Mutational analysis of an antibody Fv against a sigma-54 factor interaction domain

A phenylalanine in a loop of the target, contacted by both antibody chains, was the most distinctive residue of the site. The target was a sigma-54 factor interaction domain-containing protein from Methylocucumis oryzae.

Target sequence: MFTVILPPLRERREDIIPLAKFFLDKHAREFGFGYQGMAQDAEQCLMAYPWPGNVRELENMMERAIVLSGGKTVEIEHLPADILEDKQTKQAPTLQQNLLDTGLNLQVEQLEKRLIQEALNKTGDNKAKAAQLLAISERSLWYKIKKYF

Starting Fv: VH: DVQLQESGPSLVKPSQTLSLTCSVTGDSISSGLWSWIRKFPGNRLEYMGYVYQSEYTYYNPSLKSRISITRDTSKNQYYLDLNSVTTEDTATYYCANALRMYWGQGTLVTVSA VL: DIVLTQSPATLSVTPGNSVSLSCRASQSVNNYLHWYQQKSHESPRLLIKFTSESVSGIPSRFSGSGSGTDFTLSINSVETEDFGMYFCQQAYDIPPTFGGGTKLEIK

All structures and binding changes described here were predicted by computation, and none was observed experimentally. Numbering runs sequentially along each chain, and residues without a heavy-chain or light-chain label belong to the target. Each mutant was compared with the working design, the best found up to that point.

The first mutant changed heavy-chain tyrosine 52 to arginine, heavy-chain leucine 99 to isoleucine and light-chain alanine 91 to tryptophan. The tyrosine had hydrogen-bonded to Glu63, the leucine had grazed Phe31, and the alanine had rested against Phe33, the loop phenylalanine. When introduced, these mutations severely impaired predicted binding. No reliable pose emerged, so the cause remained uncertain.

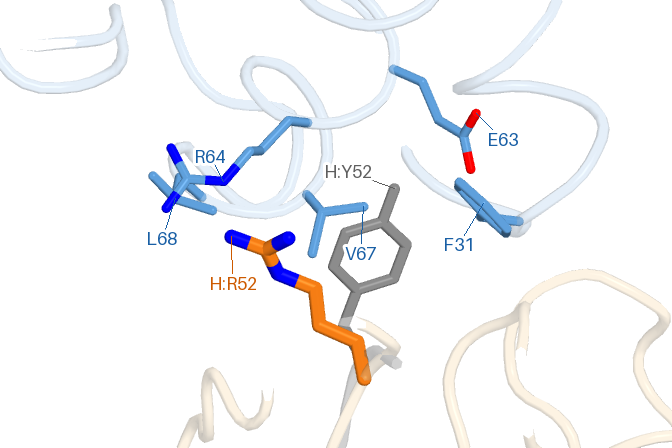
Heavy-chain tyrosine 52 (gray) to arginine (orange), overlaid on the earlier pose beside target Glu63, Arg64 and Val67 (blue). Here and below, any dashes link polar atoms that lie close in one sampled model; the text follows the consensus of the predictions, so the two can differ.

The second changed heavy-chain leucine 33 to tyrosine, heavy-chain tyrosine 50 to isoleucine and light-chain glutamate 53 to isoleucine. Both heavy-chain residues had touched Phe33, and the glutamate had formed a salt bridge with Arg29. Against the working design, predicted affinity fell sharply. The complex could not be modelled with confidence, and no single mutation could be blamed.

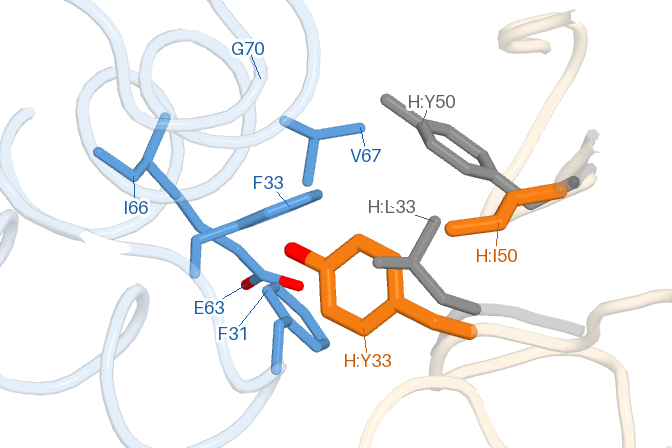
Heavy-chain leucine 33 to tyrosine and tyrosine 50 to isoleucine, overlaid on the earlier pose near target Phe31, Phe33 and Val67.

The third combined heavy-chain serine 54 to leucine with light-chain aspartate 93 to leucine and isoleucine 94 to methionine. The serine had lacked a stable partner, the aspartate had paired with Lys72, and the isoleucine had touched Gly70. The better predicted binder was the mutant, which became the working design. In a shifted pose, light-chain Leu93 met Gln36, the methionine reached Phe33, and heavy-chain Arg100 hydrogen-bonded to the backbone of Phe31 and Gly32. A fuller grip on this loop probably outweighed the lost salt bridge.

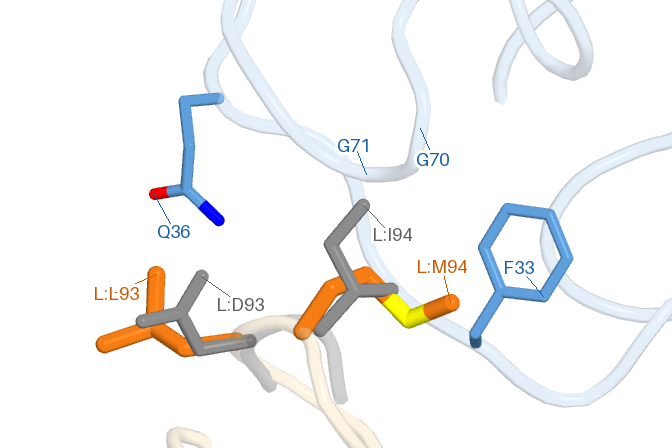
Light-chain aspartate 93 to leucine and isoleucine 94 to methionine, overlaid in the new pose near target Phe33, Gln36 and Gly70.

Next came heavy-chain glutamate 55 to glycine and light-chain tyrosine 92 to glutamine. Only the tyrosine had made steady contact, with Gln36. This mutant outperformed the working design in predicted binding and replaced it. The glycine backbone hydrogen-bonded to Lys127 and the glutamine to the backbone of Tyr35, either of which may have helped.

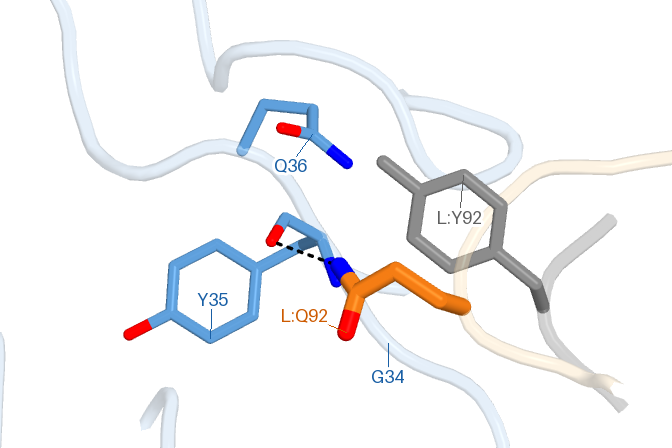
Light-chain tyrosine 92 to glutamine beside target Gly34, Tyr35 and Gln36.

The fifth mutant revisited both hydrogen-bonding positions, with heavy-chain glycine 55 to tyrosine and light-chain glutamine 92 to histidine, and added light-chain alanine 91 to phenylalanine beside Phe33. The combination was predicted to be strongly unfavorable. Although the new tyrosine reached Leu120, Asp125 and Phe149, the Tyr35 bond disappeared and heavy-chain Tyr47 and Tyr50 lost Phe33, perhaps through crowding by the added phenylalanine.

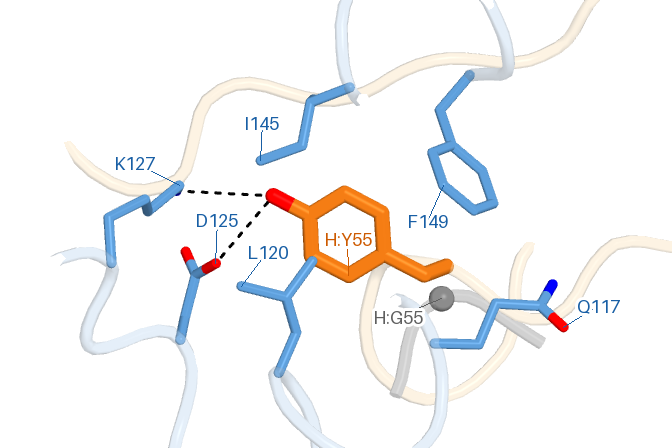
Heavy-chain glycine 55 to tyrosine among target Leu120, Asp125, Lys127 and Phe149.

The sixth changed heavy-chain tyrosine 56 to methionine and light-chain tyrosine 32 to leucine. The former ring had contacted Leu68, Trp142 and Ile145, and the latter Ala28 and Gly32 through Gly34. These mutations seemed to leave predicted affinity lower. Methionine touched Arg64 and Leu68, while leucine kept only Phe33 and Gly34, so reduced packing may have contributed.

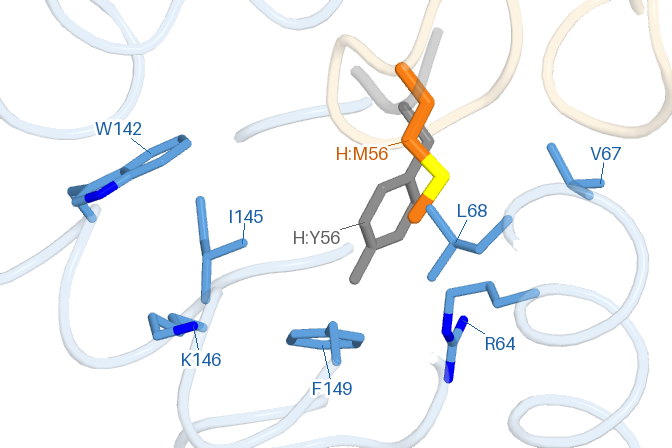
Heavy-chain tyrosine 56 to methionine near target Arg64, Leu68, Trp142 and Ile145.

The seventh combined heavy-chain glycine 55 to glutamate with light-chain histidine 34 to glutamate and glutamate 53 to arginine. The original residues had bonded to Lys127, the Gly32 backbone and Arg29, respectively. Once introduced, the mutations impaired modelled binding. All three interactions vanished, and the arginine lay near Arg29, where like charges probably repelled.

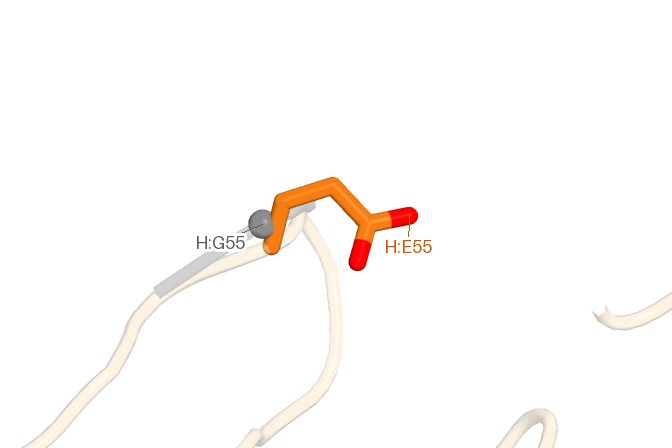
Heavy-chain glycine 55 to glutamate, overlaid in the new pose, with no target residue near enough to draw.

In the eighth, heavy-chain tyrosine 52 to phenylalanine and tyrosine 56 to glycine altered the residues facing Glu63 and Leu68. With the working design as baseline, the pair lowered predicted affinity. Phenylalanine still touched Glu63 but lacked a hydroxyl to bond with it, and glycine made no lasting contact. A new bond from heavy-chain Gln53 to Glu63 apparently did not compensate.

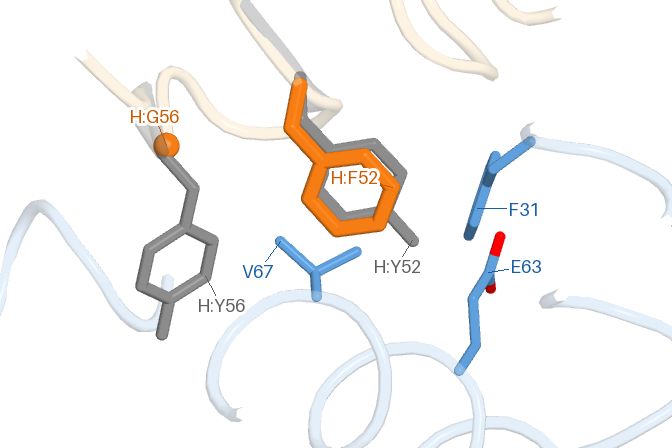
Heavy-chain tyrosine 52 to phenylalanine and tyrosine 56 to glycine, overlaid in the new pose near target Phe31, Glu63 and Val67.

The ninth changed heavy-chain tyrosine 52 to alanine and leucine 54 to valine. The tyrosine had lain along Glu63, Arg64 and Val67, and the leucine by then touched Phe149 and bonded through its backbone to Asp125. Of the two designs, the working design was the better predicted binder. Alanine retained only Val67 and valine had no stable contact, suggesting that the shorter side chains lacked reach.

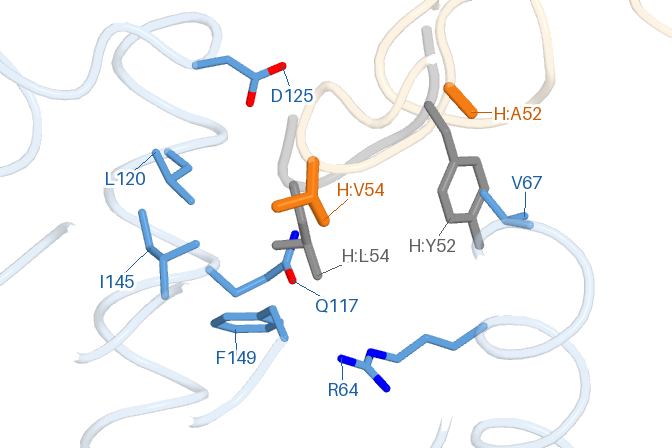
Heavy-chain tyrosine 52 to alanine and leucine 54 to valine near target Val67, Asp125 and Phe149.

The tenth combined heavy-chain leucine 54 to glycine, opposite Phe149, with light-chain tyrosine 32 to tryptophan and alanine 91 to glycine, both against Phe33. Its computed binding fell far short of the working design's. Tryptophan covered the loop broadly, but the glycines gave up packing on Phe149 and Phe33, and hydrogen bonds to Gly32 and Tyr35 disappeared. These losses probably dominated.

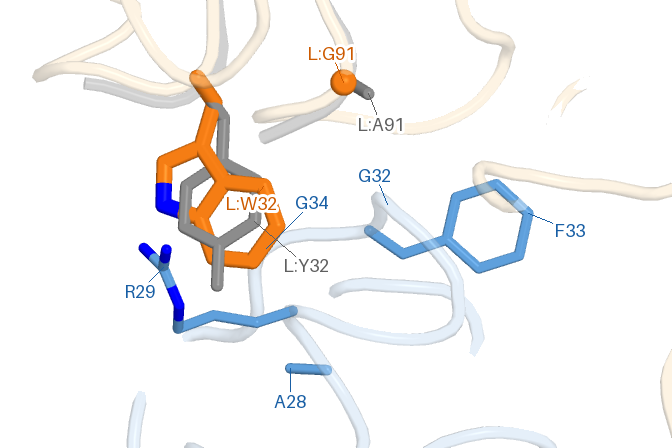
Light-chain tyrosine 32 to tryptophan and alanine 91 to glycine beside target Arg29, Gly32 and Phe33.

The eleventh changed heavy-chain leucine 33 to isoleucine and tyrosine 50 to phenylalanine, both in contact with Phe33 and Val67. The pair had essentially no predicted effect and was not retained. Hydrophobic packing survived while the hydroxyl's bond to the Val67 backbone was lost, suggesting that packing mattered more here.

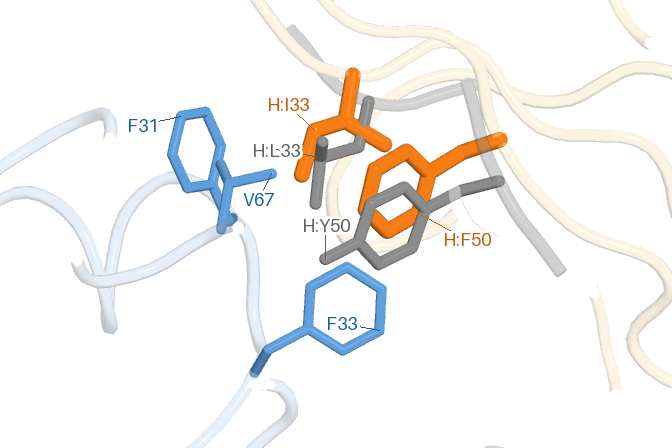
Heavy-chain leucine 33 to isoleucine and tyrosine 50 to phenylalanine against target Phe31, Phe33 and Val67.

The twelfth changed heavy-chain tyrosine 52 to histidine and light-chain proline 96 to alanine, whose partners had included Glu63 and Phe33, respectively. Modelled affinity appeared to end up lower. Histidine touched Phe31, Glu63 and Val67 without the hydrogen bond, and alanine no longer reached Phe33. Either loss could have been responsible.

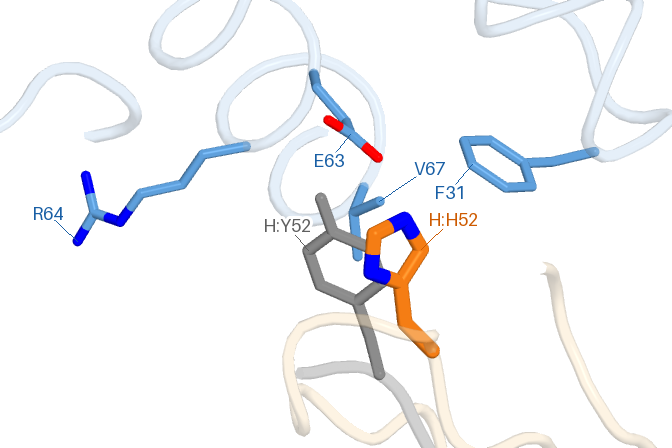
Heavy-chain tyrosine 52 to histidine near target Phe31, Glu63, Arg64 and Val67.

The thirteenth changed heavy-chain tyrosine 56 to isoleucine and leucine 99 to glycine. The tyrosine had contacted Leu68, Trp142 and Ile145, whereas the leucine had only brushed Glu30 through Gly32. Introduced together, the mutations improved predicted binding and were carried forward. Isoleucine kept only Leu68, glycine remained peripheral, and heavy-chain Thr73 gained a bond to the Asn121 backbone. The contacts did not clearly explain the gain.

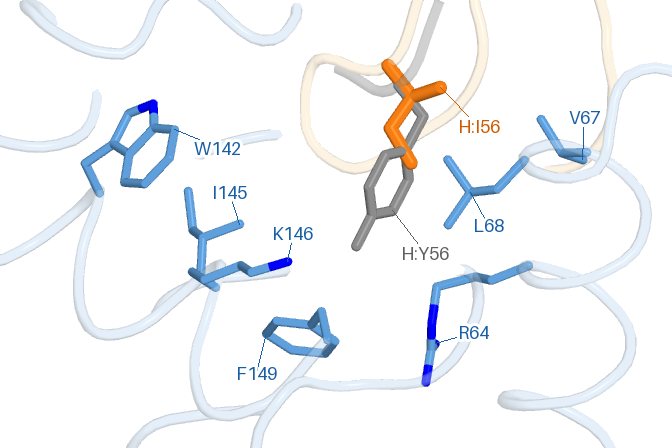
Heavy-chain tyrosine 56 to isoleucine near target Leu68, Trp142 and Ile145.

The fourteenth paired heavy-chain leucine 54 to valine with light-chain tyrosine 32 to glutamate. The leucine had touched Phe149, and the tyrosine Phe33 and Gly34. Relative to the new working design, predicted affinity dropped steeply. Glutamate bonded to the Gly34 backbone but left Phe33, valine missed Phe149, and heavy-chain Ile56 lost Leu68. Weaker hydrophobic packing by both chains was the likely cause.

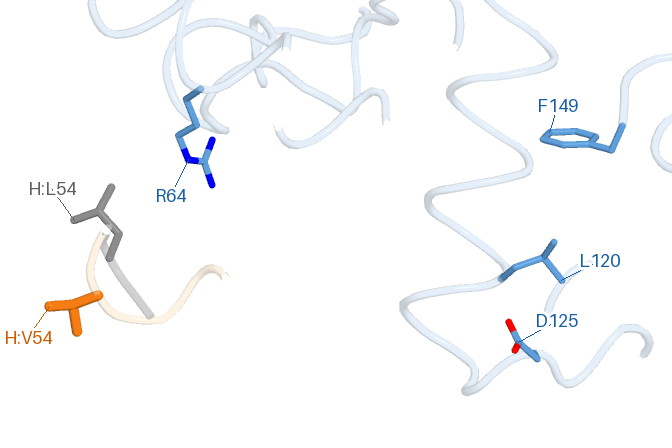
Heavy-chain leucine 54 to valine near target Leu120, Asp125 and Phe149.

The fifteenth changed light-chain tyrosine 32 to glutamine and glutamine 92 to tyrosine. The old tyrosine had covered Phe33 and Gly34, and the old glutamine by then bonded to the Gly71 backbone. The working design was predicted to be the better binder of the two. The new glutamine bonded to Gly34 and the new tyrosine touched Gln36, apparently a poor exchange for contacts lost with Phe33, Gly70 and Gly71.

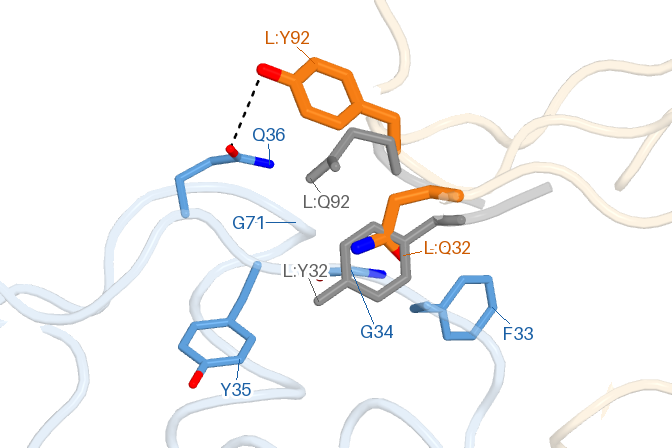
Light-chain tyrosine 32 to glutamine and glutamine 92 to tyrosine near target Phe33, Gly34, Gln36 and Gly71.

The sixteenth changed light-chain tyrosine 32 to tryptophan, threonine 51 to alanine and alanine 91 to glycine. The tyrosine and alanine had touched Phe33, while the threonine had no steady partner. Predicted binding paralleled that of the working design, which was kept. Tryptophan added Ala28, Arg29 and Gly32, possibly offsetting the packing lost with glycine. The tenth mutant shared these two mutations, so its decline may have owed much to losing heavy-chain Leu54, although the backgrounds differed.

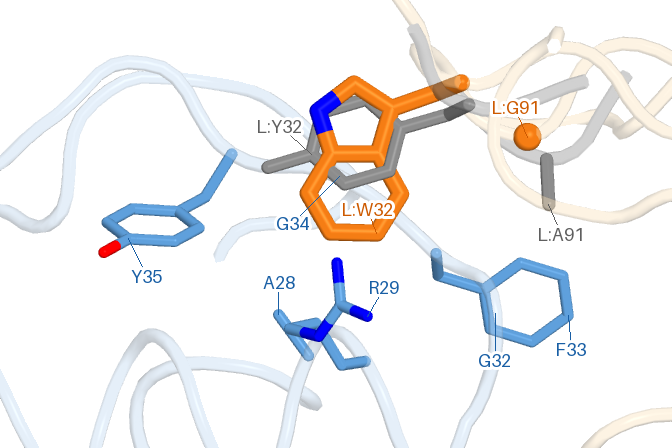
Light-chain tyrosine 32 to tryptophan and alanine 91 to glycine beside target Ala28, Arg29, Gly32 and Phe33.

The thirteenth mutant was therefore the best design, with a confidently modelled interface and far better predicted binding than the starting Fv. It had acquired heavy-chain Leu54, Gly55, Ile56 and Gly99, and light-chain Gln92, Leu93 and Met94.

Final Fv: VH: DVQLQESGPSLVKPSQTLSLTCSVTGDSISSGLWSWIRKFPGNRLEYMGYVYQLGITYYNPSLKSRISITRDTSKNQYYLDLNSVTTEDTATYYCANAGRMYWGQGTLVTVSA VL: DIVLTQSPATLSVTPGNSVSLSCRASQSVNNYLHWYQQKSHESPRLLIKFTSESVSGIPSRFSGSGSGTDFTLSINSVETEDFGMYFCQQAQLMPPTFGGGTKLEIK

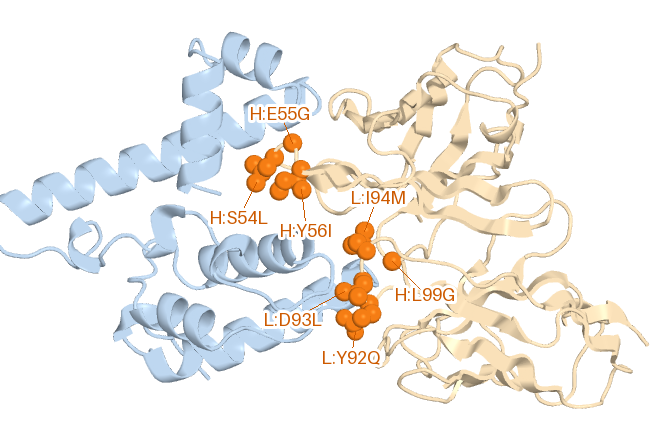
The final complex, with the target pale blue, the binder pale orange and the mutated side chains as orange spheres.

Overall, the predictions favored a hydrophobic enclosure for Phe33: an aliphatic residue at heavy-chain position 33, aromatic rings at heavy-chain 50 and light-chain 32, a small residue at light-chain 91, and light-chain Met94 and Pro96. Around it, heavy-chain Arg100 and light-chain His34 and Gln92 bonded to the target backbone, and light-chain Glu53 paired with Arg29. Elsewhere, the preferred heavy-chain residues were Tyr52, whose hydroxyl met Glu63, Leu54, long enough to reach Phe149, and Ile56 against Leu68.

The predictions argued against replacing heavy-chain Tyr52, shortening heavy-chain Leu54, placing bulk at light-chain 91, removing the ring at light-chain 32, or setting a positive charge beside Arg29. Because every mutant carried several mutations, each of these preferences remained an inference from combinations.